Target, the bacterial UPF0303 protein TM49_10840: MSEIEEREQKVADEQSRLVFSRFDEEDAWDLGQRLVARALAHGAPVVINIRTPNRTLFHSALPGSAPDNDVWARRKSNVVFHFHRSSYAVELEHRRKGRTIGPELGLDLKDYADHGGSFPVRIKDVGVVAAITVSGLASADDHGLIVAVLESYLDP

Starting nanobody, numbered sequentially along the chain: EVQLVESGGGLVQPGGSLRLSCAASGFTFKLSEMSWVRQAPGKGLEWVATIYSFFPEIDYVDSVKGRFTISRDNAKKSLYLQMNSLRAEDTAVYYCAKIKTDSSSGGLDYRGQGTLVTVSS

Predicted complex (target, then binder):
Amino acid sequence: MSEIEEREQKVADEQSRLVFSRFDEEDAWDLGQRLVARALAHGAPVVINIRTPNRTLFHSALPGSAPDNDVWARRKSNVVFHFHRSSYAVELEHRRKGRTIGPELGLDLKDYADHGGSFPVRIKDVGVVAAITVSGLASADDHGLIVAVLESYLDP
Amino acid sequence: EVQLVESGGGLVQPGGSLRLSCAASGFTFKLSEMSWVRQAPGKGLEWVATIYSFFPEIDYVDSVKGRFTISRDNAKKSLYLQMNSLRAEDTAVYYCAKIKTDSSSGGLDYRGQGTLVTVSS
Repeated sequence: MSEIEEREQKVADEQSRLVFSRFDEEDAWDLGQRLVARALAHGAPVVINIRTPNRTLFHSALPGSAPDNDVWARRKSNVVFHFHRSSYAVELEHRRKGRTIGPELGLDLKDYADHGGSFPVRIKDVGVVAAITVSGLASADDHGLIVAVLESYLDP
Repeated sequence: EVQLVESGGGLVQPGGSLRLSCAASGFTFKLSEMSWVRQAPGKGLEWVATIYSFFPEIDYVDSVKGRFTISRDNAKKSLYLQMNSLRAEDTAVYYCAKIKTDSSSGGLDYRGQGTLVTVSS
């Protein structure tokens, strides 16, 4: 199994484990605050966003971030809503297959980014209802920050 | 200003060991994804290893697994590569590299001037 395939399997395992029984505005607010706290503890210059397709539930632009991060956050979360997978999982698959966002997929680069840092909020037996996004670090670390918070949030 | 300064290269016999160091400045080291890449004489850049800030796994190219160990010291803003069981094919200029964030720019952000490792009997 290649290194990309091993990483893909790890991310697939994360997505199957880190599943919600419920998710509402209170969960989004609590998760958003946890992400901010962790990012601030490390001085991470990130934008944090939690949204449904049509509604922002949480948004915070931390010190050192820029409007470009807001744009990237939207583009990465659009990937989650389109593929129902984390943007890191899509990035890894595209790297392995030599695939890019573009006309082959019917997707416009201005609206989509296959880079890690957006993770699906999946409710058991329902599907993907929201996306949790971090923009401002390298791809794997944007993804890892979200997963670290989810591991503690979902593991009582 | 981002600076990456590699050191620790030299001439070593096959089967020997070297430890490379990289001193980093001008950016938030502890938040950066860092890599070692190398360039053998007359060849292109080859990725060697990557270490992350929030991701616990460490990635190596297959040819160095079990022989090389990447590590970092965030307090000293330093990146390291411990190279054991060196082979002639490990001969290269080794570069410390900072990986780009999810901004409008892609690829490697910065690399240093490199340190030469020569493995020869």

All structures and changes in binding described here were computed, and none was measured.

## Variant 1: E33I

According to the prediction, E33I bound the target worse than the parent sequence. In CDR1, E33 had rested against target A138, close to the like-charged D141. The variant could not be placed reliably, so its contacts offered no explanation.

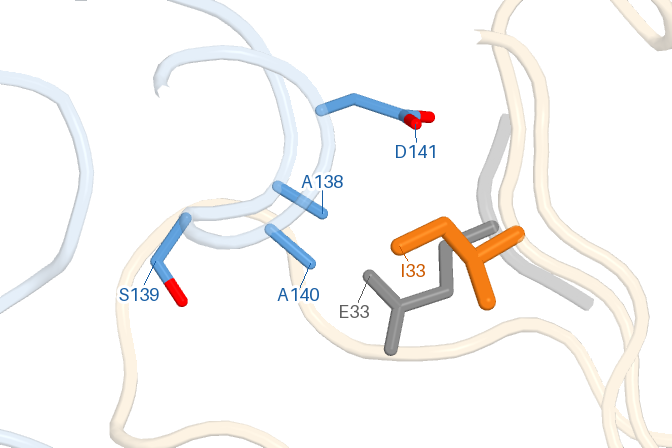
E33I near target A138 and D141, with the old side chain in gray, the new one in orange and target residues in blue. Only one of the repeated predictions is pictured each time, with dashes for its possible hydrogen bonds; the text follows the consensus of the predictions, so the two can differ.

## Variant 2: F55L

The binder carrying F55L outperformed the parent sequence in predicted binding. This CDR2 side chain moved from target R7 and K10 to A140 and G144 on another helix, while binder K65 gained a salt bridge to target E6. Leucine probably fitted the surface formed by these small residues better than phenylalanine could. F55L was carried forward.

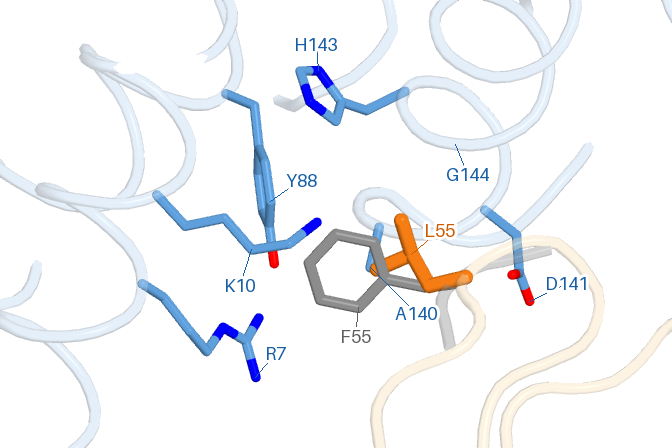
F55L with target R7, K10, A140 and G144.

## Variant 3: F54K

Carrying F54K, the binder was expected to attach far less firmly than the parent sequence. F54 in CDR2 had nestled among target H42, L137, D141, G144 and L145. No dependable pose emerged for the variant, but burying a charge beside those leucines was probably costly.

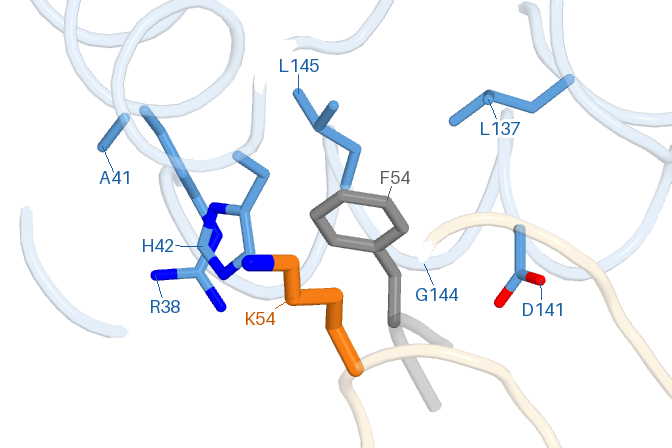
F54K laid onto the parent's pose, with target H42, L137, D141 and L145.

## Variant 4: E57Q

As a variant of the parent sequence, E57Q was a weaker predicted binder. E57 in CDR2 had formed a salt bridge with target K10, whereas glutamine only grazed R7 and K10. Since the two side chains are similar in size, the lost negative charge was the likely cause.

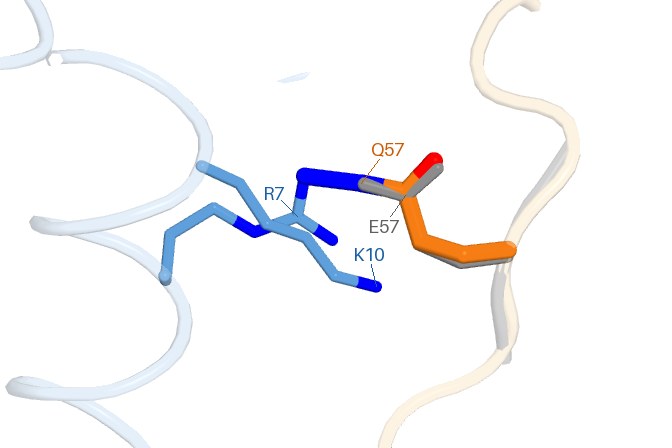
E57Q beside target R7 and K10.

## Variant 5: T101V

Set against the parent sequence, T101V showed far inferior computed binding. This CDR3 residue shifted from target G136 and L137 to L137 and A138. Its binder neighbor D102 lost contact with target S135 and a hydrogen bond to the G136 backbone. Exchanging a hydroxyl for a methyl group apparently disturbed how the loop sat.

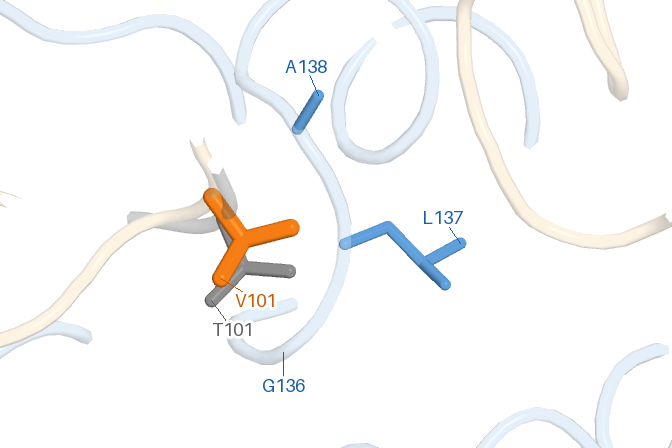
T101V with target G136, L137 and A138.

## Variant 6: S103R

Bearing the S103R replacement, the binder was predicted to bind less strongly than the parent sequence. S103 in CDR3 had only brushed target D68, N69 and W72. Arginine lay against D68 and N69, and binder L55 gained a backbone hydrogen bond to target D141. These added contacts did not explain the decline.

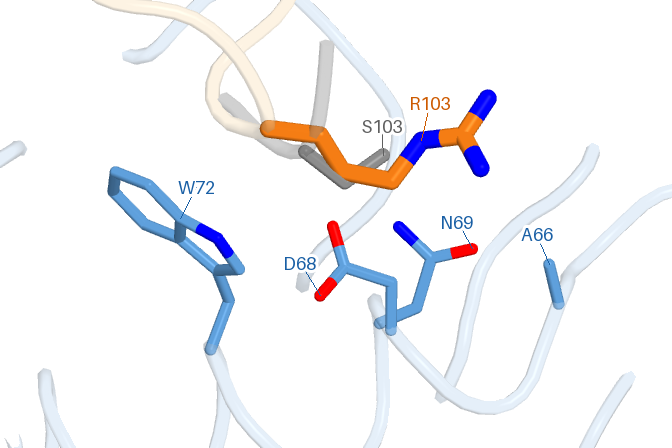
S103R near target D68, N69 and W72.

## Variant 7: D102S

The prediction had D102S binding far worse than the parent sequence. D102 in CDR3 had made a salt bridge to target K76, hydrogen bonds to S135 and the G136 backbone, and contacts with W72 and H115. Serine kept only the main-chain hydrogen bond with target L137. The carboxylate's network seemed to outweigh any repulsion from nearby target D142.

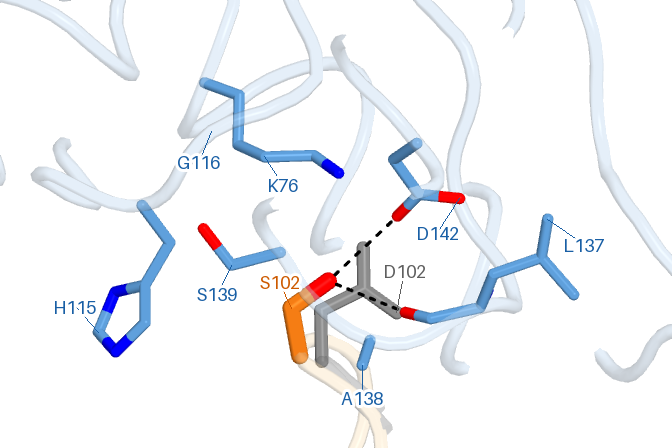
D102S with target K76, H115, L137 and D142.

## Variant 8: L31V

With L31V, the binder surpassed the parent sequence in modelled binding. Valine in CDR1 kept leucine's contacts with target H42 and A44 and added L137, suggesting that the shorter branched side chain fitted more snugly. Binder K30 gained contact with target H42, although binder K65 lost its salt bridge to target E6. L31V joined F55L in the parent sequence.

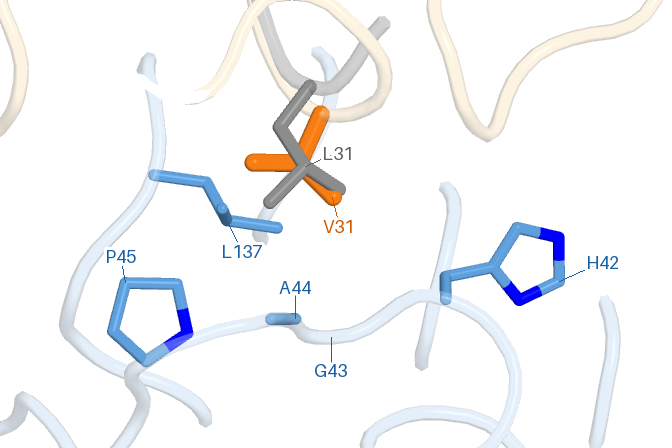
L31V among target H42, A44 and L137.

## Variant 9: F54N

Carrying F54N, the binder was expected to hold the target far less firmly than the parent sequence did. Asparagine hydrogen-bonded to target D141, and binder S53 gained a bond to it too, but the ring's contacts with target H42 and L137 vanished. Polar bonds appeared to be a poor substitute for hydrophobic bulk here.

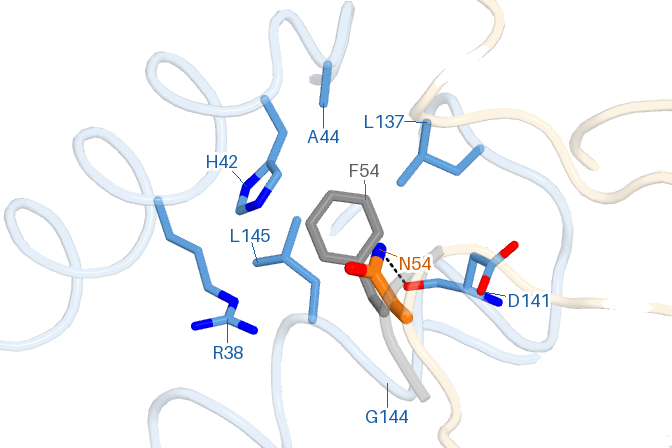
F54N with target H42, L137, D141 and L145.

## Variant 10: D102M

D102M was a much weaker predicted binder than the parent sequence. Methionine leaned against target N69 and W72 but gave up the salt bridge to K76 and the hydrogen bonds along S135 to L137. A new backbone hydrogen bond from binder S103 to target H115 evidently did not compensate.

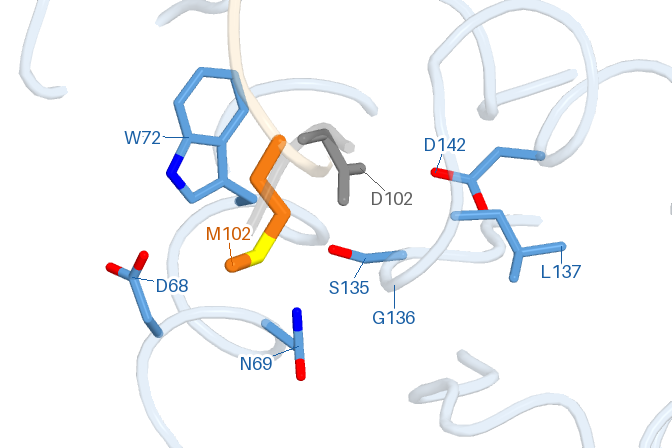
D102M near target N69, W72 and S135 to L137.

## Variant 11: I99T

When I99T was compared with the parent sequence, its computed binding was about the same. Isoleucine in CDR3 had only skimmed target A138, and threonine made fuller contact without a clear benefit. The replacement was not kept.

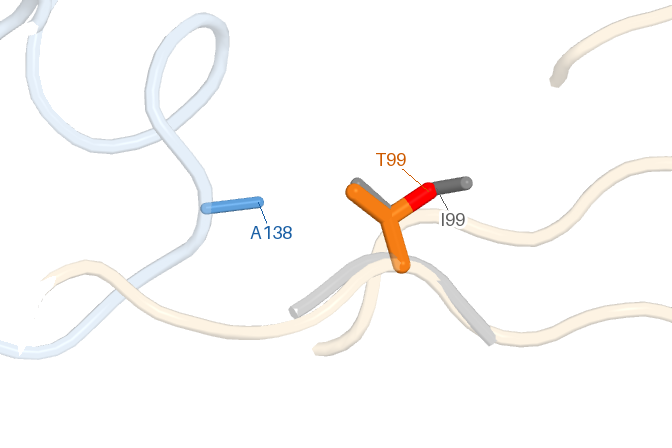
I99T beside target A138.

## Variant 12: S105G

Bearing S105G, the binder was predicted to bind more strongly than the parent sequence. This CDR3 position stayed peripheral, trading a faint contact with target D68 for one with H115. Binder S103, however, gained a hydrogen bond to target N69 and closer contact with W72. Glycine's backbone freedom may have let the loop settle against that helix. S105G was retained alongside L31V and F55L.

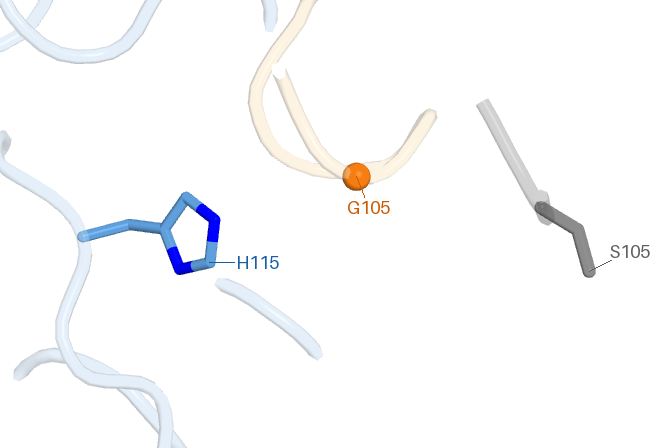
S105G near target H115, with the old binder laid onto the new pose.

## Variant 13: E33I

According to the prediction, E33I bound far worse than the current parent sequence. Isoleucine touched target A138 and D141 and removed the like-charge pairing. However, binder E57 lost a salt bridge to target R7, and binder D102 lost its hydrogen bond and packing with target S135. Relieving an apparent repulsion may have unsettled the wider interface.

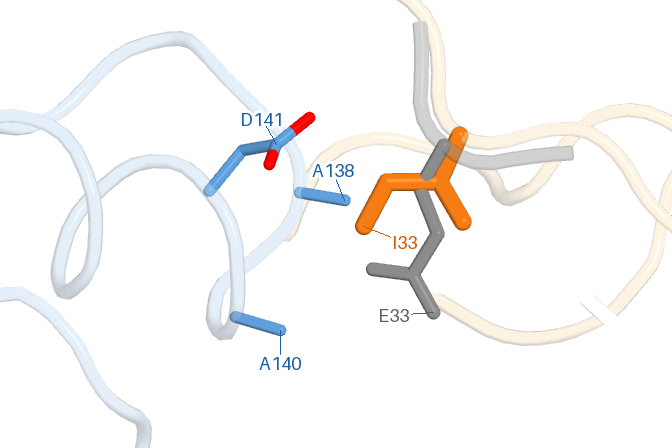
E33I with target A138, A140 and D141.

## Variant 14: D102Y

The binder carrying D102Y fell far short of the parent sequence in predicted binding. Tyrosine lay against target W72, H115 and S139 without aspartate's salt bridge or hydrogen bonds. Binder W47 and I99 lost contact with target E3 and A138, respectively, though binder K30 gained a hydrogen bond to the target A41 backbone. As with serine and methionine, the missing carboxylate was the likely cause.

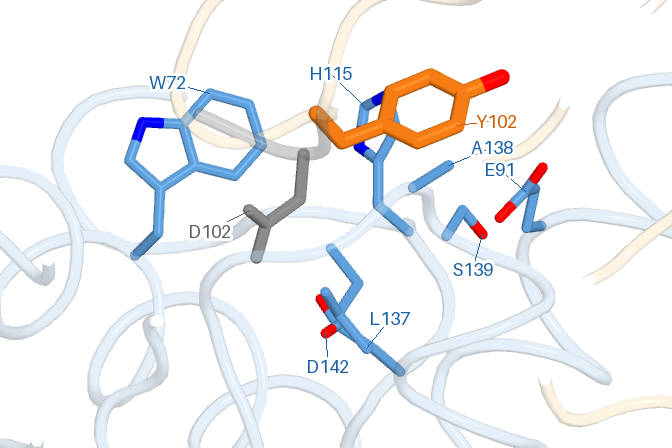
D102Y among target W72, H115 and S139.

## Variant 15: F54L

With F54L, the binder was expected to attach less firmly than the parent sequence. Leucine still met target H42, D141 and L145 but no longer reached L137 or G144, and binder V31 lost target A44. Binder Y52 and S53 gained hydrogen bonds, yet did not make up the difference. The decline was milder than with lysine or asparagine, suggesting that both hydrophobicity and size mattered.

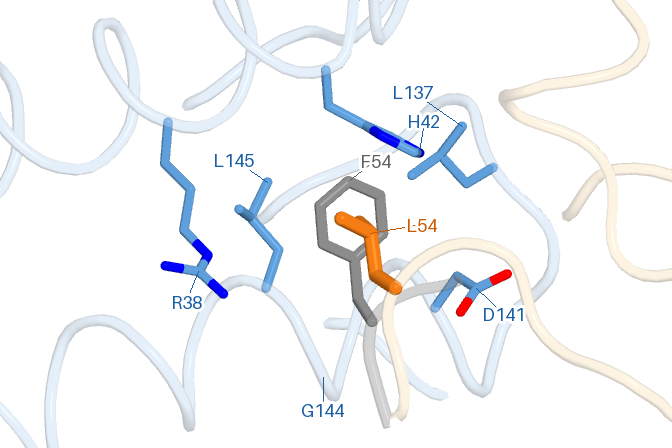
F54L with target H42, L137, D141, G144 and L145.

## Variant 16: D59Y

D59Y was predicted to be about as effective a binder as the parent sequence. In CDR2, tyrosine exchanged aspartate's salt bridge to target R7 for packing against E3 and R7. Binder E57 also lost its bridge to R7, while binder Y52 gained a hydrogen bond to R7 and contact with target D141. Gains and losses seemingly cancelled, and D59 stayed.

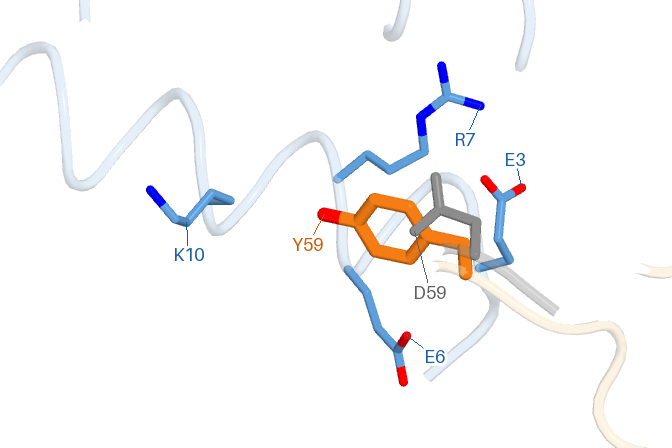
D59Y near target E3, E6, R7 and K10.

## Variant 17: S103M

Set against the parent sequence, S103M had far inferior modelled binding. Serine's hydrogen bond to target N69 and contact with W72 gave way to glancing contacts with H115 and S139. Binder W47 lost target E3, and binder E57 lost its salt bridge to target R7. Together with S103R, this suggested that long side chains fitted this part of CDR3 poorly.

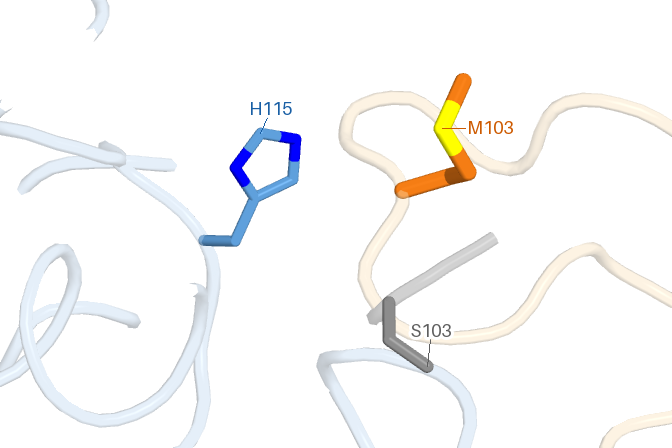
S103M near target H115, with the old binder laid onto the new pose.

## Variant 18: V31Q

Bearing V31Q, the binder was predicted to bind much less strongly than the parent sequence. Glutamine formed a hydrogen bond to the backbone of target G43 but abandoned valine's contacts with H42, A44 and L137. This patch appeared to prefer a compact nonpolar side chain.

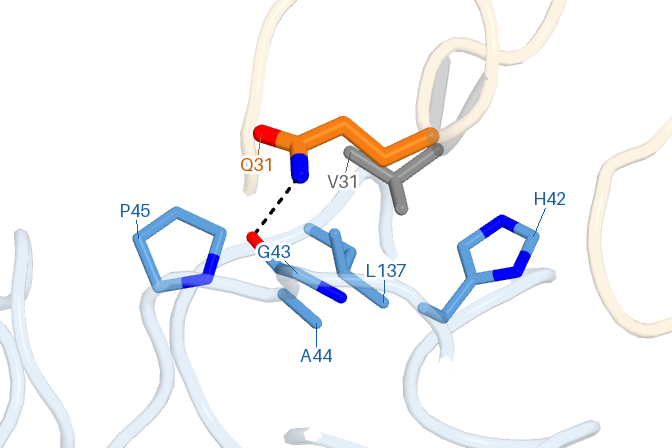
V31Q with target H42, G43, A44 and L137.

## The resulting design

The best design, L31V+F55L+S105G, was predicted to bind far better than the starting nanobody, and its interface was modelled with confidence.

Final sequence: EVQLVESGGGLVQPGGSLRLSCAASGFTFKVSEMSWVRQAPGKGLEWVATIYSFLPEIDYVDSVKGRFTISRDNAKKSLYLQMNSLRAEDTAVYYCAKIKTDSSGGGLDYRGQGTLVTVSS

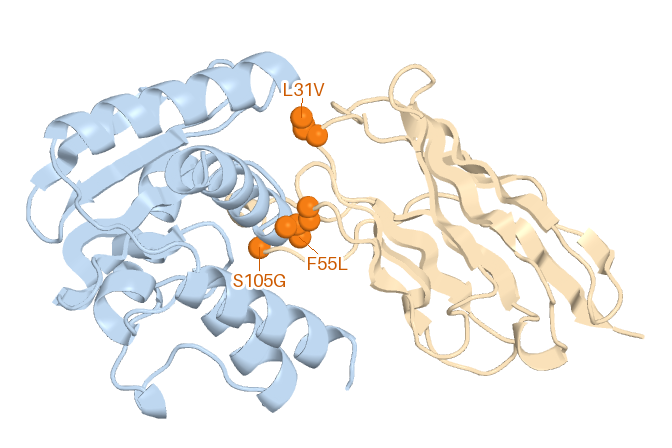
The whole final complex, with the target in pale blue, the binder in pale orange and the replacements L31V+F55L+S105G as orange spheres.

## What the target wants from a binder

The predictions favored two main anchors on the binder. One was a large aromatic at position 54, set among target H42, L137, G144 and L145. The other was aspartate at 102, paired with target K76 and hydrogen-bonded along S135 to L137.

Around these, they favored valine at binder position 31 and leucine at 55 for close nonpolar packing, and a negative charge at 57 facing target R7 and K10. CDR3 did best with threonine at 101, a small polar serine at 103 and glycine at 105. Binder positions 59 and 99 each tolerated the one replacement tried.

The predictions argued against polar or smaller residues at binder position 54, glutamine at 31, long side chains at 103 and valine at 101. They also disfavored every tested replacement of binder E33 and D102, even though both sat near acidic target residues.